Reading a minibinder's interface with biotin carboxyl carrier protein

The starting design is a helical, 78-residue minibinder modelled against the biotin carboxyl carrier protein of acetyl-CoA carboxylase from Bacillaceae.

Starting design: DYEGYFQYLDYLHELAKEDAQRALELLERFLRENGFDDEFFASGDARRMADKVQKIWQLFSPAQLKRFFAFYRRVFGR

Target: MLNSKEIIEIITYVNGSTVDEVHYEHESFVVKVKNQNLNGERNNQDSSTEQVPSIVKERGQEDISPEPVKTTPDEESKTHTVTSPMVGMFYASPSPDDAVFVNVGDHVSEETVVCVLEAMKMFNDVQADVNGEIIDILVQNGDLVEFGQPLFKVKAE

In silico complex, binder last:
Amino acid sequence: MLNSKEIIEIITYVNGSTVDEVHYEHESFVVKVKNQNLNGERNNQDSSTEQVPSIVKERGQEDISPEPVKTTPDEESKTHTVTSPMVGMFYASPSPDDAVFVNVGDHVSEETVVCVLEAMKMFNDVQADVNGEIIDILVQNGDLVEFGQPLFKVKAE
Amino acid sequence: DYEGYFQYLDYLHELAKEDAQRALELLERFLRENGFDDEFFASGDARRMADKVQKIWQLFSPAQLKRFFAFYRRVFGR
Repeated sequence: MLNSKEIIEIITYVNGSTVDEVHYEHESFVVKVKNQNLNGERNNQDSSTEQVPSIVKERGQEDISPEPVKTTPDEESKTHTVTSPMVGMFYASPSPDDAVFVNVGDHVSEETVVCVLEAMKMFNDVQADVNGEIIDILVQNGDLVEFGQPLFKVKAE
Repeated sequence: DYEGYFQYLDYLHELAKEDAQRALELLERFLRENGFDDEFFASGDARRMADKVQKIWQLFSPAQLKRFFAFYRRVFGR
């Protein structure tokens, strides 16, 4: 199996050549190398038939559905869970010196920013996406969160 | 110039489907060896790299993610 150094050397040699495009395909993995010479042509085919199955871990969500507390009131029928859209660091405030976006008991609307997620120096606001009241905050400032990880519980209105 | 890097990350994404631990080790090595700096992270290429790395991370277990982010902070934390 080629390591990163070997693959980068191969790609560097290709980029220094007269080759306009190299297409590497291994099973369901497709790689295109485009040489940006004087063609000026755009290729929209870098996403050929690769289907990434959405096998991202939603099992935490699936396991929730068969949790029958058979004698417990079902607040979950109105409970919305705000999940992380990405892997990254959870920040409860816009900066260390600012107040947190939300606390338990706060009312939110669909467009209310409830946290920021940071990965690779890219920051992404997360909105509540429902109208309701924050009933629980499931993570702490500075925590690493996974794709699909529950962050907040909101009692939807 | 960065297209080779993006192709390598696509390769690591496929590898992670079969051997996530190996892909993690190679991703750590890739980031350590290539010296990405603040100027790179301000570029549009950094967004594309981040998107591809996100796909790889989604295949990691929680323990693997914790290891990777500990490495990442050690190498890039300033």

Binder helices 4 and 5 cover a largely nonpolar surface that includes target V87, M89, M120 and L144. Helix 3 meets target M120 and K121, while helices 1 and 2 lean on the target helix carrying I8. All structures and effects on binding described here come from computation, not measurement. Each mutant is made from, and compared with, the best design so far, called the incumbent.

1. Q: What does Y72T do in helix 5? A: Computed binding goes down. The tyrosine rests against target M120, which a short threonine may struggle to reach. The mutant cannot be placed reliably, so that explanation is tentative.

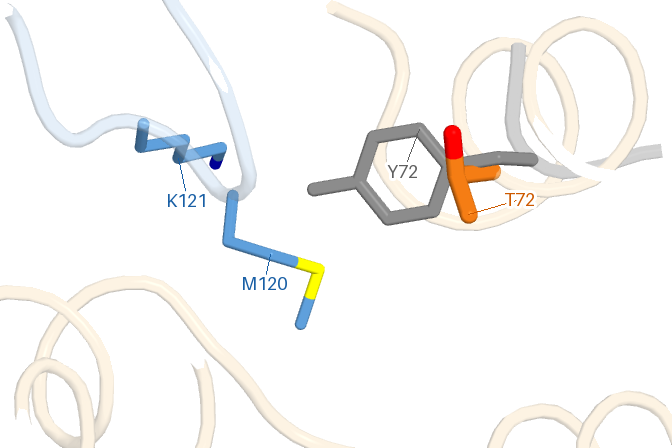
Y72T overlaid on the earlier pose near target M120 and K121, with the old side chain gray, the new one orange and target residues blue. Each close-up shows one of several predicted models, with close polar atoms joined by dashes; the text follows the consensus of the predictions, so the two can differ.

2. Q: How does Q7A+Y8F fare in helix 1? A: Predicted affinity hardly moves, and the start remains the incumbent. Binder position 7 stays marginal, while phenylalanine keeps the tyrosine's contact with target I7 and adds target I8 and I11. Even new hydrogen bonds from binder Y72 to the target backbone bring no net benefit.

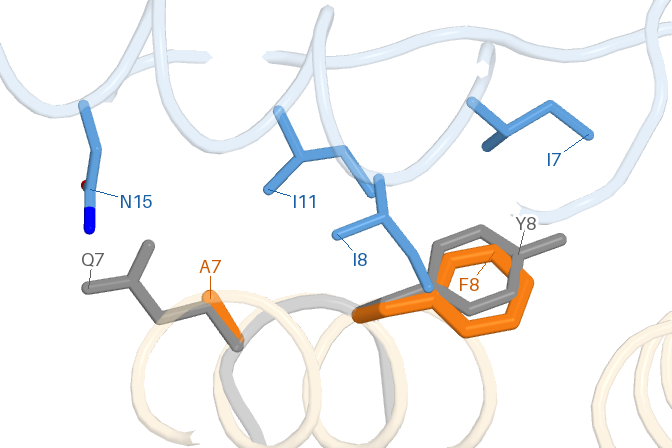
Q7A+Y8F beside target I7, I8, I11 and N15, with the old binder overlaid on the new pose.

3. Q: What follows from W57F in helix 4? A: Predicted affinity rises sharply, and this mutant becomes the incumbent. Tryptophan touches target V87, A119 and M120, whereas phenylalanine keeps only V87. However, binder A50, F68 and F69 now reach target M122, M120 and A119, respectively. The smaller ring may let its neighbours settle closer.

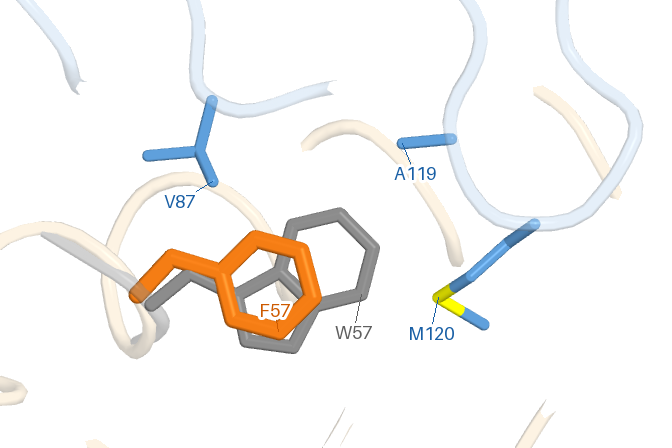
W57F beside target V87, A119 and M120, overlaid in the new pose.

4. Q: Does F30L in helix 2 matter? A: Computed binding is about level, so the mutation is left behind. Phenylalanine only grazes target S4 in the incumbent. Leucine sits against target S4 and I8, but the added contact makes no evident difference.

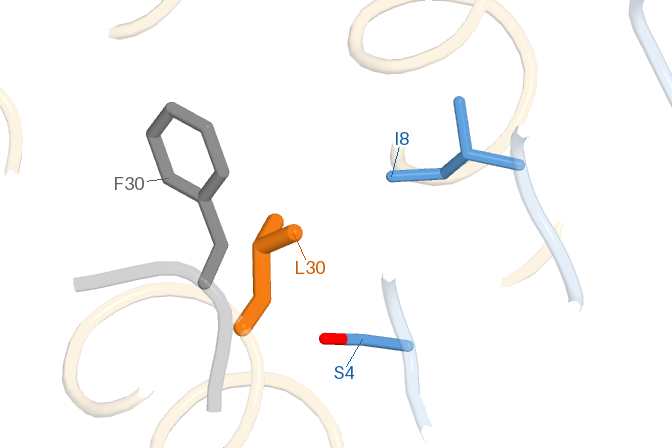
F30L with target S4 and I8.

5. Q: What happens when F68Y adds a hydroxyl in helix 5? A: The mutant is a far poorer predicted binder. Phenylalanine presses against target M120, while tyrosine scarcely reaches it. A polar hydroxyl is costly to bury without a partner and may push the ring off the methionine.

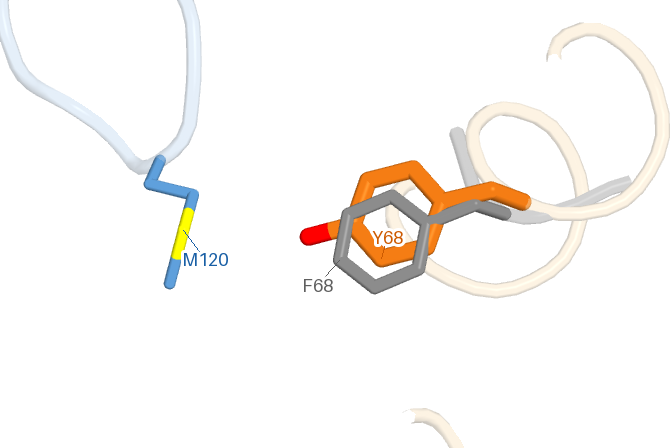
F68Y with target M120.

6. Q: And K66W, in the same helix? A: Predicted affinity falls. Lysine only brushes target L144, whereas tryptophan lies against it. That looks like a sensible nonpolar pairing, so the contacts do not explain the loss.

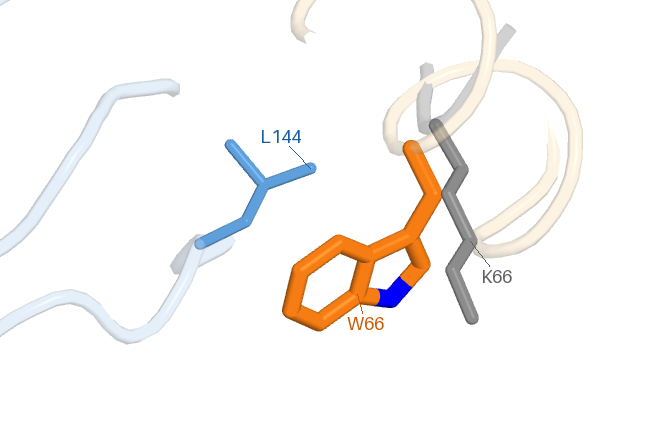
K66W with target L144.

7. Q: What comes of R22A+F57W? A: Computed binding drops steeply. In helix 2, alanine gives up arginine's faint contacts with target S28, F29 and V30. Tryptophan regains target A119 and M120, but binder L31 and F68 lose their hold on that methionine. Mutant 3 points to the larger ring as the likely cause, though R22A may contribute.

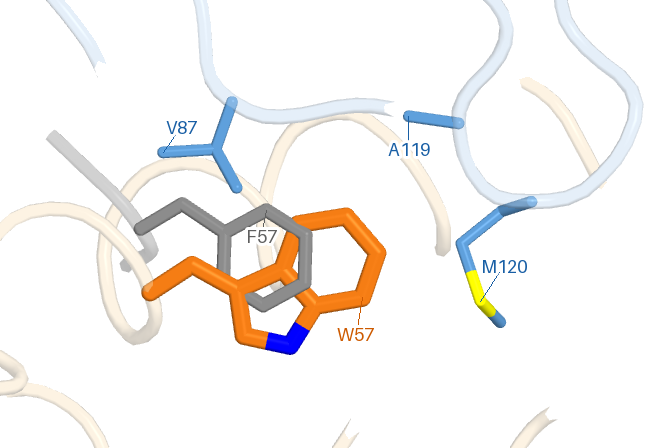
F57W with target V87, A119 and M120.

8. Q: How does E33F+K66T compare? A: It is predicted to weaken binding. The helix 2 glutamate skims target N3 and S4, while phenylalanine finds no lasting partner. Threonine, like lysine, just reaches target L144. The binder also shifts on the target, making the loss hard to assign.

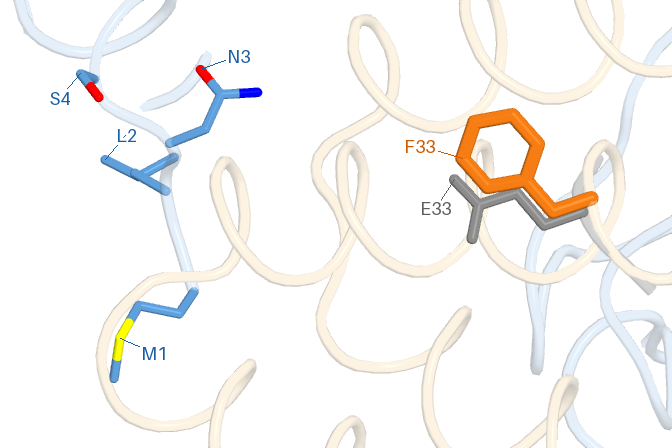
E33F with target M1, L2, N3 and S4.

9. Q: What does P62R+F76Y do in helix 5? A: Computed binding goes up, and both mutations are carried forward. Arginine keeps proline's contact with target E146, adds a salt bridge to it and hydrogen-bonds to the backbone of target L144. Either ring at binder position 76 only grazes target K121. The arginine is a plausible source of the gain, but neither mutation is tested alone.

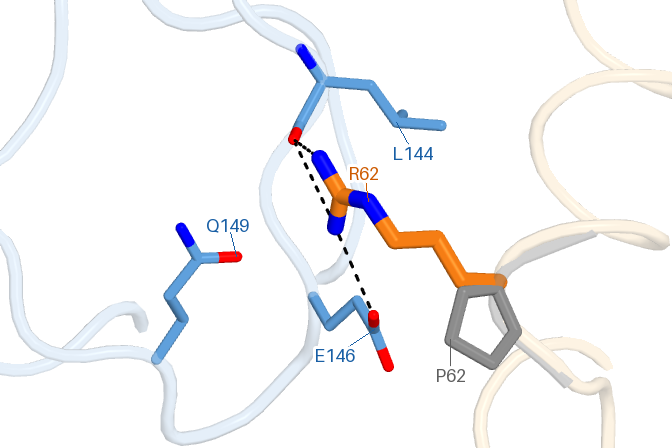
P62R beside target L144, E146 and Q149, overlaid in the new pose.

10. Q: Where does E33H+Y72V lead? A: Predicted affinity falls a long way. Histidine loses the glutamate's hydrogen bond to target S4, and valine hardly reaches target M120, where tyrosine sits firmly. Binder helix 1 also sheds contacts. The result echoes Y72T, although either mutation could contribute.

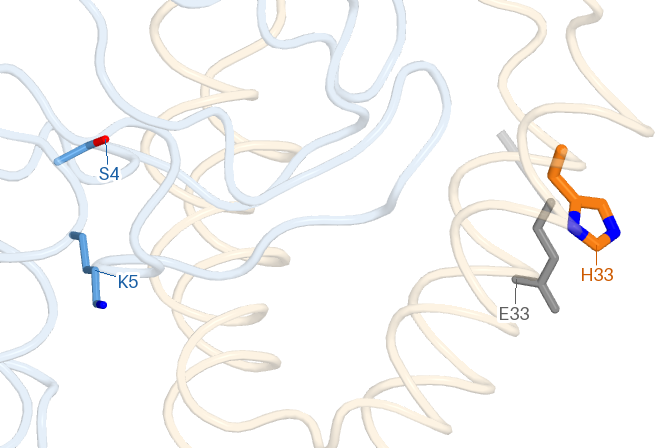
E33H with target S4 and K5.

11. Q: What is the effect of Q58M+K66T? A: Predicted binding is much the same, and the incumbent stays. Methionine takes over glutamine's contact between helix 4 and target F147, while binder position 66 remains at the fringe of target L144.

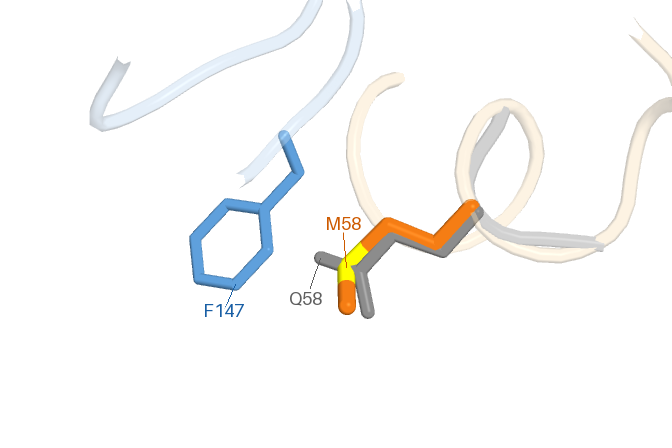
Q58M beside target F147, overlaid in the new pose.

12. Q: What if F69M puts a flexible chain in helix 5? A: The result is a poorer predicted binder. Phenylalanine spans target V87, G88, M89, A119 and L144, of which methionine retains only L144. Both are nonpolar, so the broad, flat shape of the ring probably matters.

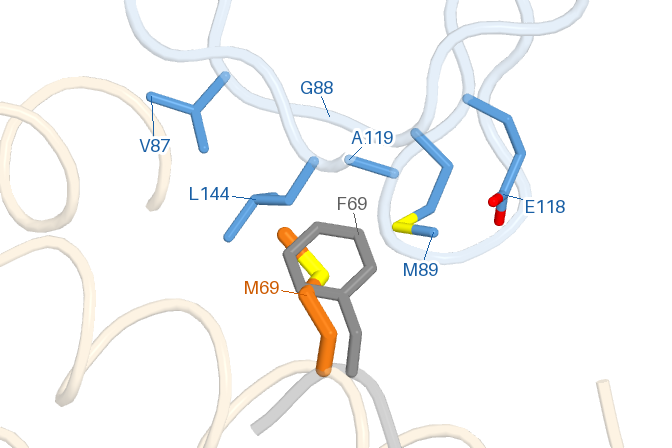
F69M with target V87, G88, M89, E118, A119 and L144.

13. Q: How does Y5W+Q58N turn out? A: Computed binding goes down. Tryptophan in helix 1 meets target I8, as tyrosine does. Asparagine, a carbon shorter than glutamine, trades firm contact with target F147 for a light touch on target V87 and F147. Lost reach would fit the tolerance of methionine here, but Y5W cannot be excluded.

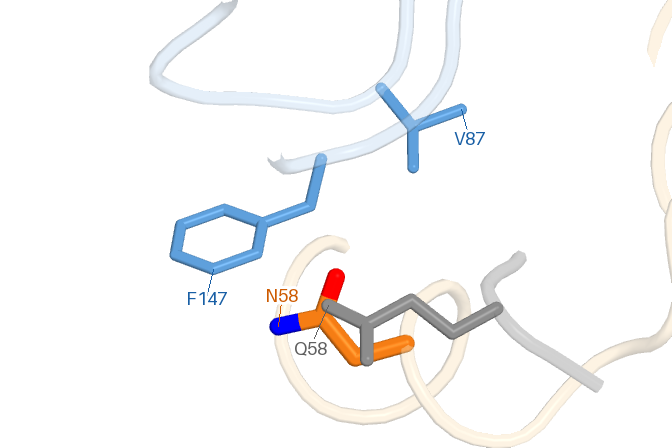
Q58N with target V87 and F147.

14. Q: Does F41Y in helix 3 change anything? A: Predicted affinity holds steady, and phenylalanine stays. Both rings lie against target K121. The hydroxyl may be easier to accommodate beside a lysine than in the nonpolar setting of binder F68.

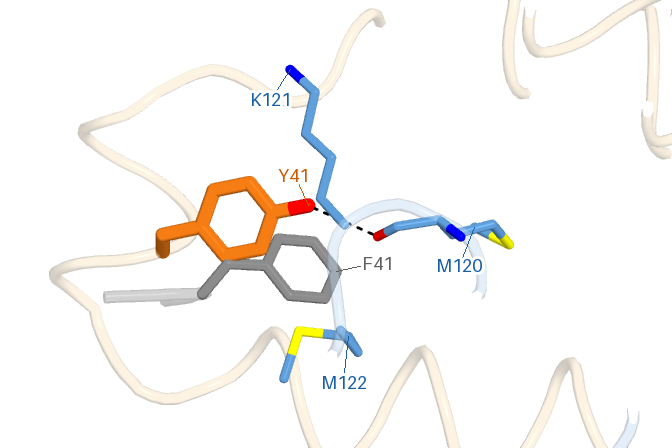
F41Y with target M120, K121 and M122.

15. Q: What about A50R in helix 4? A: It is predicted to weaken binding. Arginine keeps alanine's contact with target M122 and reaches target M120, hydrogen-bonding to its backbone. Meanwhile, binder R47 loses its hydrogen bond to target N124. Fitting a long, charged chain near another arginine may cost more than it returns.

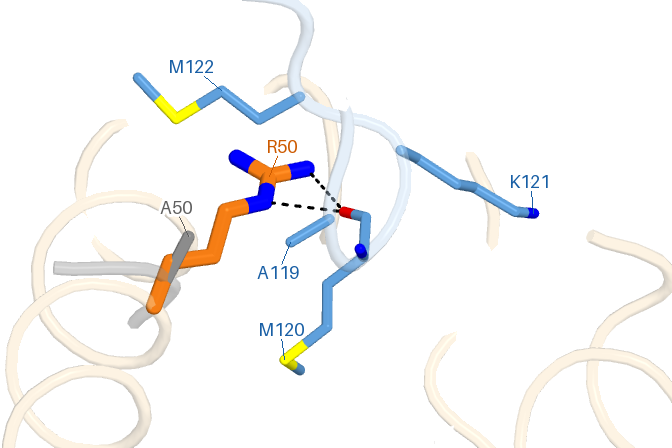
A50R with target A119, M120, K121 and M122.

16. Q: How does G4P+Q7A play out in helix 1? A: Computed binding is essentially unchanged, so neither mutation is kept. Glycine only skims target I8, whereas proline nestles against target I11 and T12. Alanine loses glutamine's hydrogen bond to target N15 and most of its contact with target I11. The changes may offset each other.

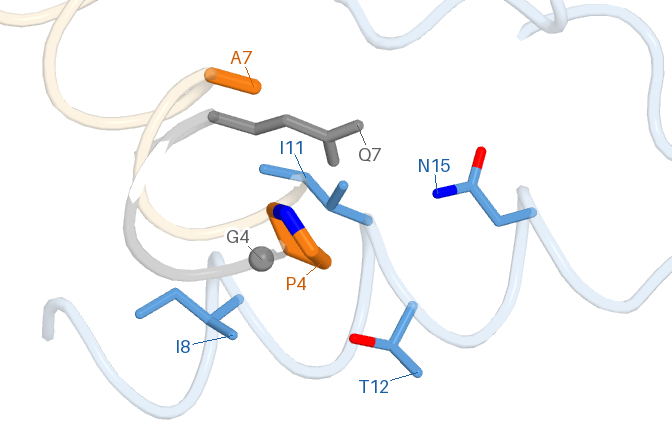
G4P+Q7A with target I8, I11, T12 and N15.

17. Q: What happens when Y72F removes a hydroxyl in helix 5? A: The mutant is a better predicted binder and becomes the incumbent. Phenylalanine keeps target M120 and adds target K121, while binder M49 also closes on that methionine. Together with the threonine and valine mutants, this suggests a preference for a large, nonpolar ring.

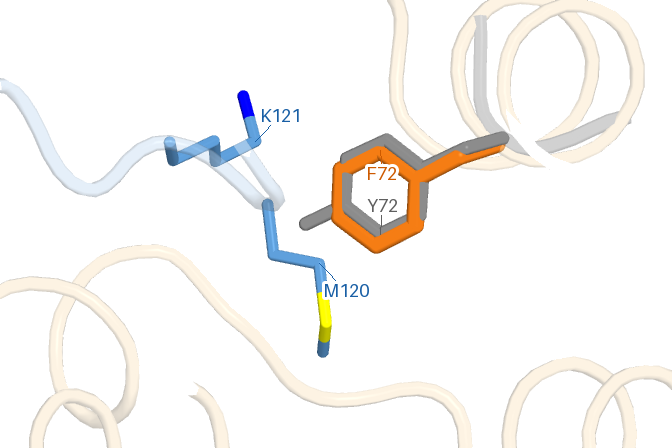
Y72F beside target M120 and K121, overlaid in the new pose.

18. Q: What does Q7A+G35P bring? A: Predicted affinity stays about where it is, and the incumbent stands. Glutamine now only brushes target I11, T12 and N15, and alanine still brushes I11. Binder position 35, in a loop, has no stable target contact before or after.

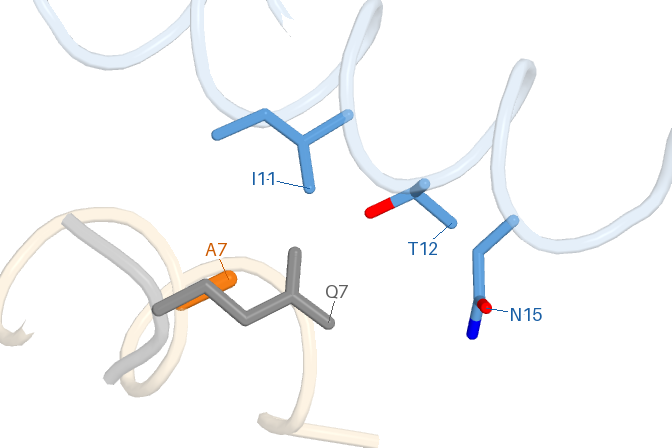
Q7A with target I11, T12 and N15.

19. Q: How does F57H+R62M fare? A: It is a comparable predicted binder and is not adopted. Histidine, another compact ring, preserves the contact with target V87. Methionine lies against target L144 and E146 without arginine's salt bridge or hydrogen bond, so those polar links appear dispensable in this combination.

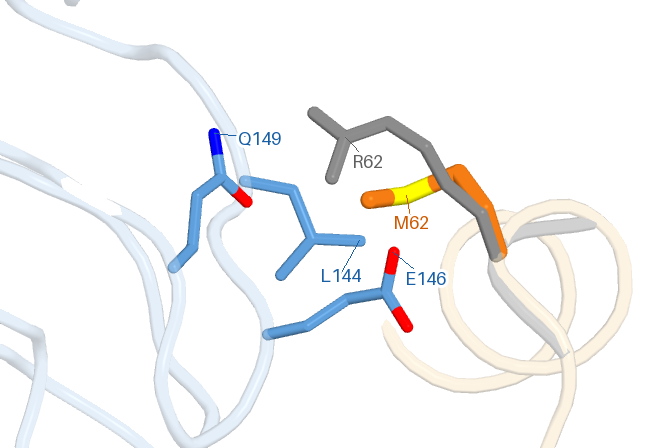
R62M beside target L144, E146 and Q149, overlaid in the new pose.

The best design overall is mutant 17, which carries W57F+P62R+Y72F+F76Y. It is a far better predicted binder than the start, and its interface is modelled with confidence.

Final design: DYEGYFQYLDYLHELAKEDAQRALELLERFLRENGFDDEFFASGDARRMADKVQKIFQLFSRAQLKRFFAFFRRVYGR

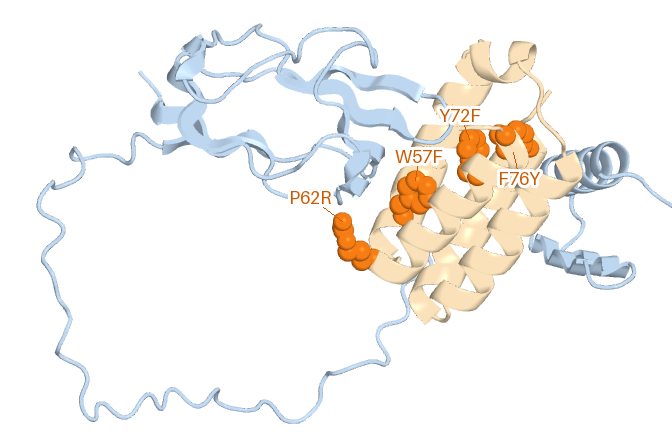
The final complex, with the target pale blue, the binder pale orange and side chains that differ from the start as orange spheres.

The predictions favor a nonpolar enclosure for target M120, formed by binder L31, M49, V53, F68 and F72, with phenylalanine preferred to tyrosine at 68 and 72. They also favor a broad ring at binder position 69 and a compact one at 57, both against target V87, whose backbone hydrogen-bonds to binder Q54.

Around this core, long side chains appear suitable: glutamine or methionine at binder position 58 for target F147, and arginine or methionine at 62 for target E146, although that evidence comes from paired mutations. Extra contacts with the helix around target I8 show little benefit. In the binder, the predictions argue against tryptophan at 57 or 66, arginine at 50, methionine at 69 and short branched residues at 72.